The target is a serine/threonine kinase with WD-40 repeats from the cyanobacterial group Oscillatoriophycideae, and the sequence here may cover just one domain. The site is a patch of beta strands and neighbouring loops, offering both hydrophobic side chains and exposed backbone.

Target sequence: MVISADGKTLVSGSGDNTIKVWNLATGELLRTLNGHSSYVSSVSISADRNTIVSGSGDNTIKVWSLATGKLLRILNGHSDWVNSVAISADGKTIVSGSRDTRIKVWRLKQREFDQEDQDRISSPLATIDKSEI

The binder is a 119-residue nanobody (VHH), which starts as: QVQLVESGGGLVQAGGSLRLSCAASGSIGRILNMGWYRQAPGKQRELVATINIDGIIVYADSVKGRFTISRDNAKNTVYLQMNSLKPEDTAVYYCRHLILTGERIRQYWGQGTQVTVSS

Folding the sequences together gives this model.
């Protein structure tokens, strides 16, 4: 689980393959993010609180709007469970670790508005074998 | 396996006081939020008072100034002191905890305790 930079929002993976977003002060459930088809192993939130990143046993990383709960990106490339994700403070670089023995680095480009392709898939910038670190 | 046990409910006259207690037992992880909710007949369950891990307290406007939430972290117990009770406070009062166990957040609810305020 992760807490937003302003300390007001809590984000966690749930056993039902969803991501839950909570108000930290009241404990109110604000959003449930659906889309993963397996366990959500790791979540991260950008410092500007715009973006949630999730890694899952469905071998994908998903990028979500915190404000709307909308799925923004699907990052495919791992061939096994994504155990760990982190997002940079500027919200533009994602790092992921997987049981496929790889670490991948992803760069999120600013998107033009496209109502037909809201979850465009991105390729990683770099892949690092964990055994070489 | 976390169980919440409420106590302290009952029948009281308007203007009176009650103190509710909720003790958590079992394999308790890190408690992120504790609180009291109530449900009157025919109404939706509503928040009464909550206290989070950082000690931030929130009250419903209808109880502010009359109810006080407190906790004893050593006993995993949360309390609700209810003063100046009104007939509209009549409800089943539920304790709820948000608990972090490993990487998962789970809600736990008590069975509820009846509070009845007679005029």
């Amino acid at each position: 689980m992760v807490i937003s930079a302003d300390g007001k929002t809590l984000v966690s993976g749930s056993g039902d393959n969803t991501i839950k977003v909570w108000n930290l002060a009241t404990g109110e459930l604000l959003r449930t993010l659906n889309g993963h088809s397996s366990y959500v192993s790791s979540v991260s939130i950008s410092a500007d609180r715009n973006t949630i990143v999730s890694g899952s046993g469905d071998n994908t990383i998903k990028v979500w709007s915190l404000a709307t709960g909308k799925l923004l990106r699907i990052l495919n490339g791992h061939s096994d469970w994504v155990n760990s994700v982190a997002i940079s403070a500027d919200g533009k670089t994602i790092v992921s670790g997987s049981r496929d023995t790889r670490i991948k680095v992803w760069r999120l480009k600013q998107r033009e508005f496209d109502q037909e392709d809201q979850d465009r898939i991105s390729s990683p910038l770099a892949t690092i074998d964990k055994s070489e670190i | 396996q976390v169980q919440l046990v409420e106590s302290g409910g009952g029948l009281v006259q308007a203007g009176g006081s009650l103190r509710l207690s909720c003790a958590a037992s079992g394999s308790i992880g890190r408690i992120l939020n504790m609180g009291w909710y109530r449900q009157a007949p025919g109404k939706q369950r509503e928040l009464v008072a909550t206290i989070n891990i950082d000690g931030i307290i929130v009250y419903a406007d209808s109880v502010k100034g009359r109810f006080t939430i407190s906790r004893d972290n050593a006993k995993n117990t949360v309390y609700l002191q209810m003063n100046s009770l009104k007939p509209e406070d009549t409800a089943v009062y539920y304790c709820r905890h948000l608990i972090l166990t490993g990487e998962r957040i789970r809600q736990y609810w008590g069975q509820g305790t009846q509070v009845t305020v007679s005029s």

Numbering runs sequentially along each chain and follows no antibody scheme. Every structure and binding effect below is computed, and nothing has been measured.

In the starting model, the binder's CDR3 covers target residues M1, L10, S12 and W22. The target's stretch from L24 to G27 is held by all three CDRs, with help from framework residue L47. Each candidate is made from the best design so far and compared with it.

## Candidate 1: R104S

The binder's R104, in CDR3, only grazes target G13, S14, G15 and Y39. Carrying R104S, the binder is predicted to bind about as well as the starting design.

The serine makes no lasting contact with the target, while binder N52 picks up packing against target A25. Losing a long, charged side chain with so little effect suggests that the arginine contributes little. The replacement is not kept.

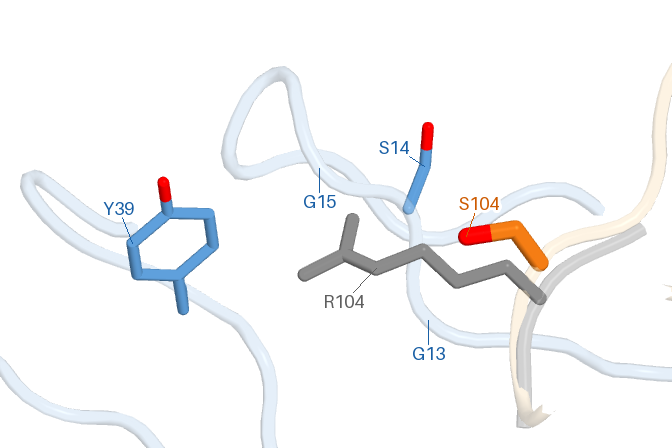
R104S beside target G13, S14, G15 and Y39, with the old side chain in gray, the new one in orange and target residues in blue. Dashes in these pictures mark polar contacts in a single prediction; the discussion ignores those that don't recur across predictions.

## Candidate 2: L98V and R104T

Both replacements are in CDR3, where L98 rests against target W22 and G27 and R104 sits at the fringe of the site. Given this pair, predicted binding to the target drops.

The model cannot place this variant reliably, so there are no new contacts to read. Valine is shorter than leucine and may fail to reach the tryptophan. That makes L98V the likelier cause, since position 104 tolerates serine, but neither replacement is tested alone. Both are dropped.

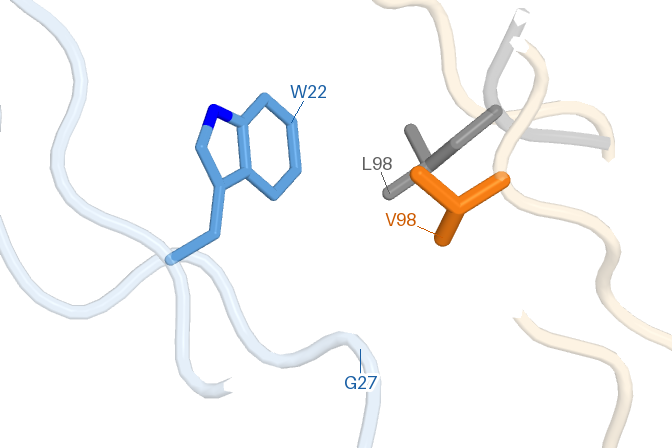
The L98V replacement with target W22 and G27.

## Candidate 3: L100M

In CDR3, L100 lies against target M1. Modelled binding after L100M is about the same as for the best design so far.

The new methionine also packs against target M1. One medium-sized hydrophobic side chain seems to stand in for another without adding anything, and leucine stays.

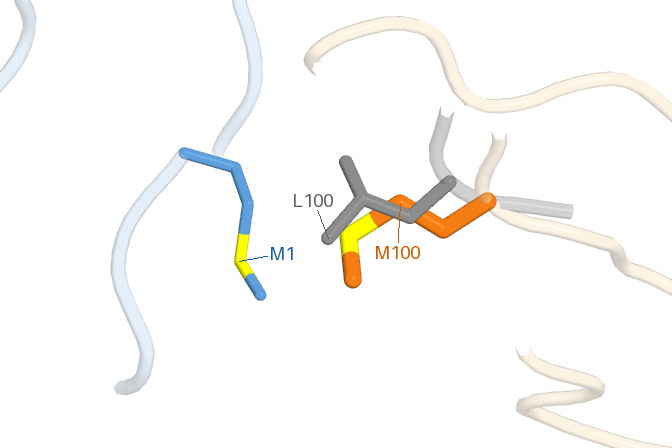
L100M next to target M1.

## Candidate 4: I105S

The binder's I105, also in CDR3, sits on the strand surface formed by target L10, S12 and W22. Here the binder carries I105S, and it is predicted to underperform the best design so far.

No dependable bound arrangement emerges. Serine is small and polar, so it probably leaves the target's leucine and tryptophan poorly covered. The replacement is set aside.

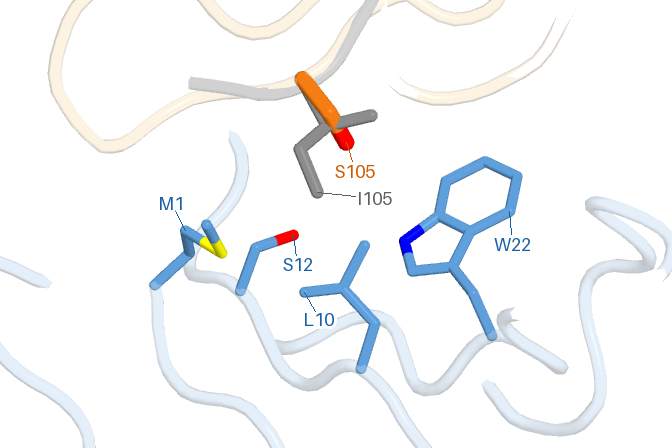
I105S laid onto the earlier design's pose, with target M1, L10, S12 and W22.

## Candidate 5: Q107F

Near the end of CDR3, Q107 also leans on target W22. In silico, the Q107F variant's affinity declines relative to the best design so far.

An aromatic ring beside a tryptophan can stack well, but only with the right spacing and angle. The rigid ring may not fit where the flexible glutamine does, although the pose is too uncertain to check. Glutamine is retained.

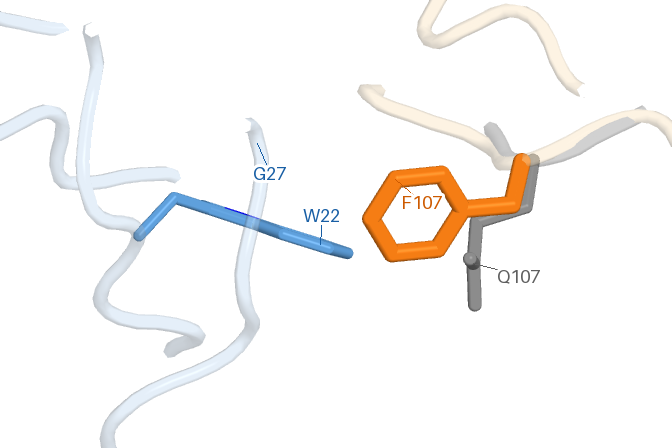
Q107F overlaid on the earlier pose, near target W22 and G27.

## Candidate 6: V58I

In CDR2, V58 packs against target A25 and T26. What happens to predicted binding with V58I is that it goes down.

The variant has no trustworthy placement on the target. Isoleucine adds just one carbon, so a reasonable inference is that there is little spare room against this loop. Valine stays.

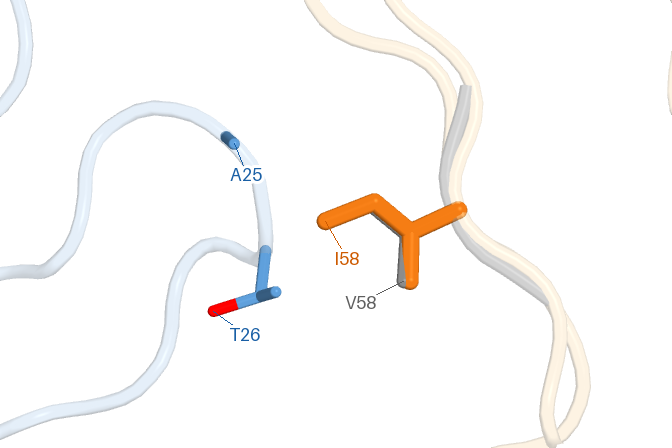
V58I placed on the earlier pose, with target A25 and T26.

## Candidate 7: L32D

The binder's L32, in CDR1, makes only glancing contact with target L10. With L32D, the binder is expected to bind worse than the best design so far.

The model does not settle on a complex. Aspartate may be costly because it puts a charge beside a hydrophobic patch, or the leucine may help shape the binder's own loops. The replacement is not carried forward.

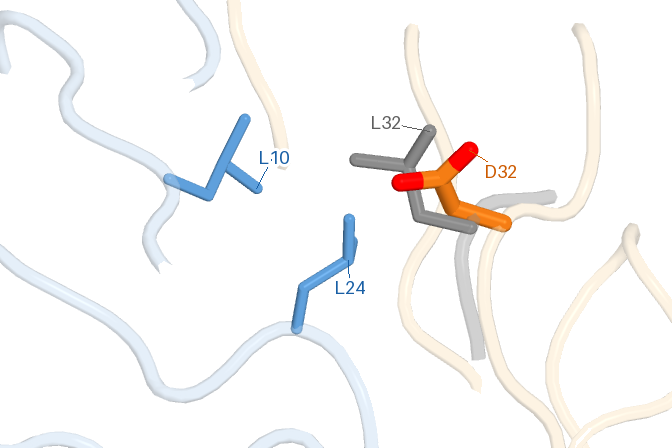
L32D superimposed on the earlier pose, with target L10 and L24.

## Candidate 8: I105N

This replacement puts asparagine in place of the CDR3 isoleucine that covers target L10, S12 and W22. Computed binding to the target, given I105N, falls.

Again the bound geometry is uncertain. Asparagine is closer to isoleucine in size than serine is, so the two results together point to lost hydrophobic character more than lost bulk. The starting design remains the best so far.

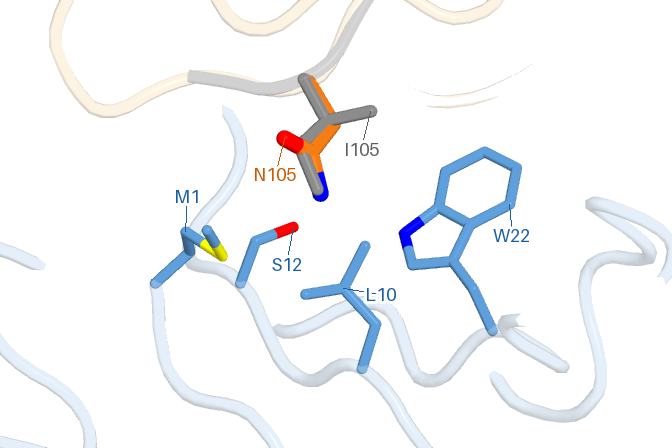
I105N laid onto the earlier pose, facing target M1, L10, S12 and W22.

## Candidate 9: N52H

In CDR2, N52 forms a hydrogen bond to the backbone of target L24. Binding after N52H is predicted to be weaker.

There is no reliable pose to inspect. Hydrogen bonds to backbone need a particular reach and direction, and histidine's bulkier ring probably cannot reproduce those of the amide, even though it is polar. Asparagine stays.

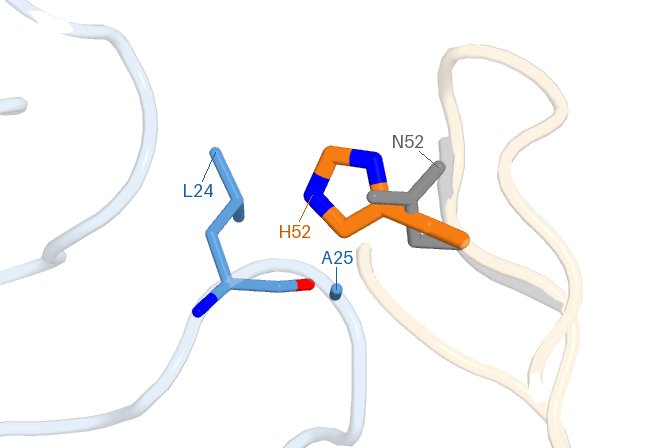
N52H overlaid on the earlier pose, beside target L24 and A25.

## Candidate 10: I56F and R104N

The binder's I56, in CDR2, brushes target A25, while R104 in CDR3 skims target G13, S14, G15 and Y39. This candidate, carrying I56F and R104N, falls short of the best design so far in modelled binding.

Its position on the target is unresolved. The earlier tolerance of serine at 104 casts suspicion on the bulky phenylalanine, but the two effects cannot be separated. Neither replacement is kept.

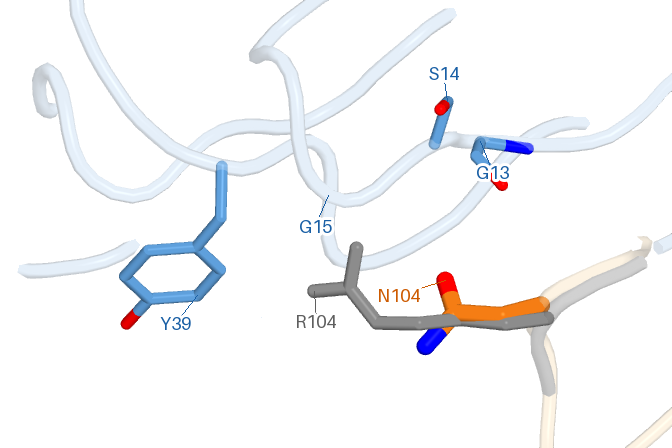
The R104N replacement with target G13, S14, G15 and Y39.

## Candidate 11: N33L

In CDR1, N33 hydrogen-bonds to the backbone of target A25 and packs against G27. In silico, the N33L variant's affinity improves over the best design so far.

Leucine gives up that hydrogen bond and lies against target T26 and G27. Meanwhile, binder T50 in CDR2 gains a hydrogen bond to the backbone of target A25, and framework Y37 gains one to the backbone of target T26. A hydrophobic side chain here may seat the target loop so that other binder residues can satisfy its backbone. N33L is carried forward.

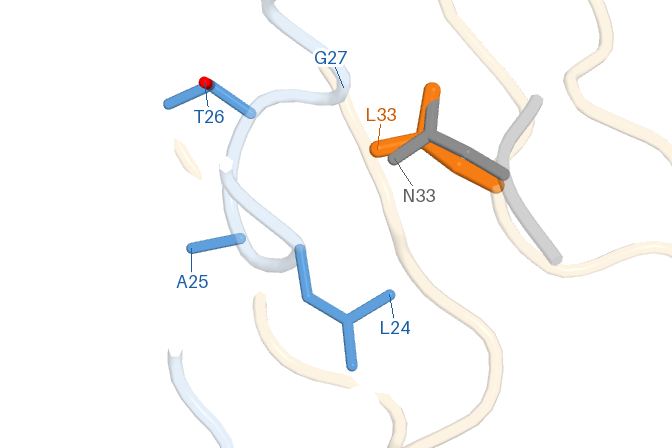
N33L against target L24, A25, T26 and G27.

## Candidate 12: N52M

In the N33L design, binder N52 still hydrogen-bonds to the backbone of target L24. With N52M, predicted binding goes down sharply.

No convincing complex is found. Methionine is longer than asparagine and its side chain cannot donate a hydrogen bond. Together with the histidine result, this suggests that the position needs both the compact shape and the polarity of the amide. The replacement is rejected.

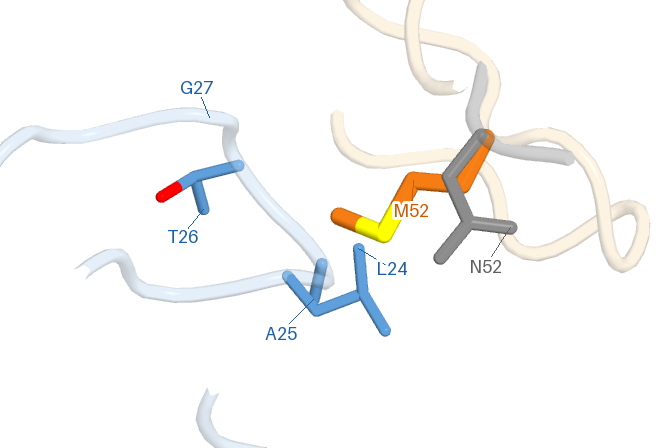
N52M placed on the earlier pose, with target L24, A25, T26 and G27.

## Candidate 13: R104Q

At this stage, R104 in the binder's CDR3 has only a faint contact with target G15. Carrying R104Q, the binder is predicted to bind much like the best design so far.

Glutamine just reaches target S14 and G15. As with serine, the result fits a peripheral position whose charge matters little. Arginine remains.

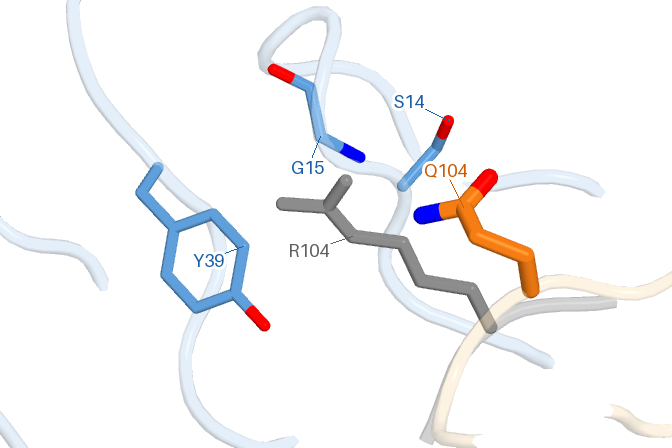
R104Q near target S14, G15 and Y39.

## Candidate 14: L100F

This replacement puts an aromatic ring in place of the CDR3 leucine that rests on target M1. Given L100F, computed binding to the target rises.

Phenylalanine has the same partner, so the contacts alone do not explain the gain. Methionine often packs favorably against aromatic faces, which could be why a ring helps where L100M makes no clear difference. L100F joins N33L in the best design so far.

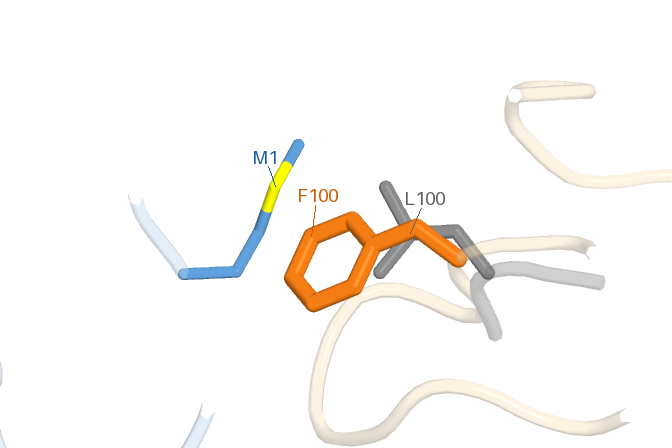
L100F beside target M1.

## Candidate 15: L33Y and D54L

The binder's L33, in CDR1, packs against target T26 and G27, and D54 in CDR2 hardly reaches target G7. Predicted binding after L33Y and D54L is stronger.

Tyrosine keeps the leucine's partners, extends to target L24 and hydrogen-bonds to the backbone of T26. Binder L54 now packs against target G7, as does binder I56. In exchange, binder V58 loses its packing on target T26, and binder R96 its packing on target G27.

Tyrosine plausibly suits this loop by offering both a broad ring and a polar group, while leucine may lie against a glycine more easily than a charged aspartate does. Neither can be credited alone, and both are carried forward.

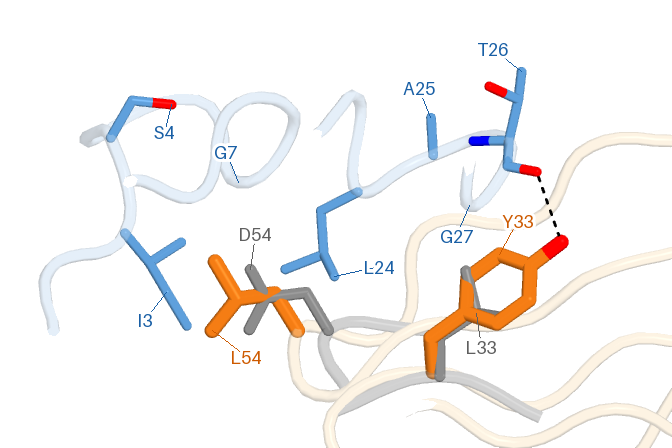
L33Y and D54L with target I3, S4, G7, L24, A25, T26 and G27.

## Candidate 16: I105V

This replacement trims one carbon from the CDR3 isoleucine that sits on target L10, S12 and W22. The binder carrying I105V is predicted to outperform the best design so far.

Valine keeps the same partners, and binder L32 loses a packing contact with target M1, so the contacts offer no clear explanation. Unlike serine and asparagine, valine preserves a hydrophobic, beta-branched side chain, and its smaller size may let CDR3 settle more comfortably. I105V is kept.

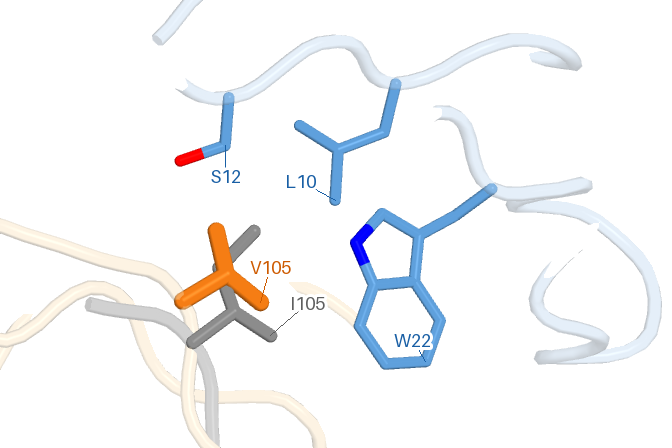
I105V against target L10, S12 and W22.

## The resulting design and what the target favors

The best design overall is candidate 16, which differs from the start by N33Y, D54L, L100F and I105V. Its predicted binding is far better than the starting design's, although the modelled interface carries only moderate confidence.

Final sequence: QVQLVESGGGLVQAGGSLRLSCAASGSIGRILYMGWYRQAPGKQRELVATINILGIIVYADSVKGRFTISRDNAKNTVYLQMNSLKPEDTAVYYCRHLIFTGERVRQYWGQGTQVTVSS

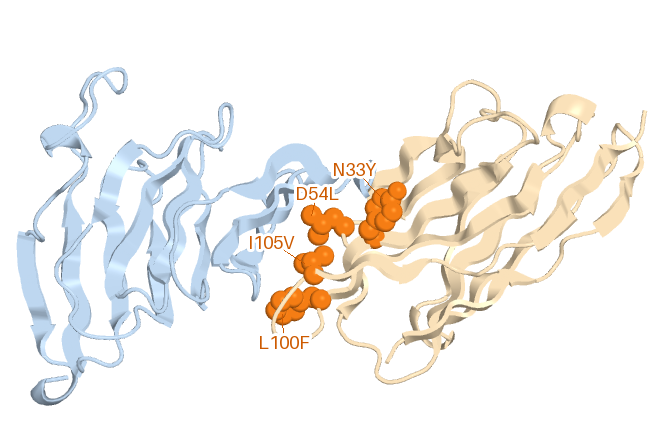
The whole final complex, with the target in pale blue, the binder in pale orange and the side chains that differ from the start as orange spheres.

On the target's strand surface, the predictions favor hydrophobic side chains of closely matched size. Binder V105 covers target L10, S12 and W22, flanked by binder L98 on W22 and binder L32 on L10. Against target M1, phenylalanine is the preferred residue among those tried at binder position 100.

Along the target's stretch from L24 to G27, they favor backbone hydrogen bonds surrounded by close packing. Binder N52 bonds to target L24 and also G7, binder T50 to A25, binder Y33 and Y37 to T26, and binder R96 to G27. The binder's Y33 ring, L47 and V58 provide packing, and its L54 and I56 extend the nonpolar cover to the target loop at G7 and K8.

The predictions argue against polar residues at binder position 105, aspartate at 32, histidine or methionine at 52, and the bulkier V58I and Q107F. L98V and I56F are suspect too, though each appears only in a pair. Position 104 accepts serine or glutamine with little predicted effect, so it looks like the most forgiving of the positions tried.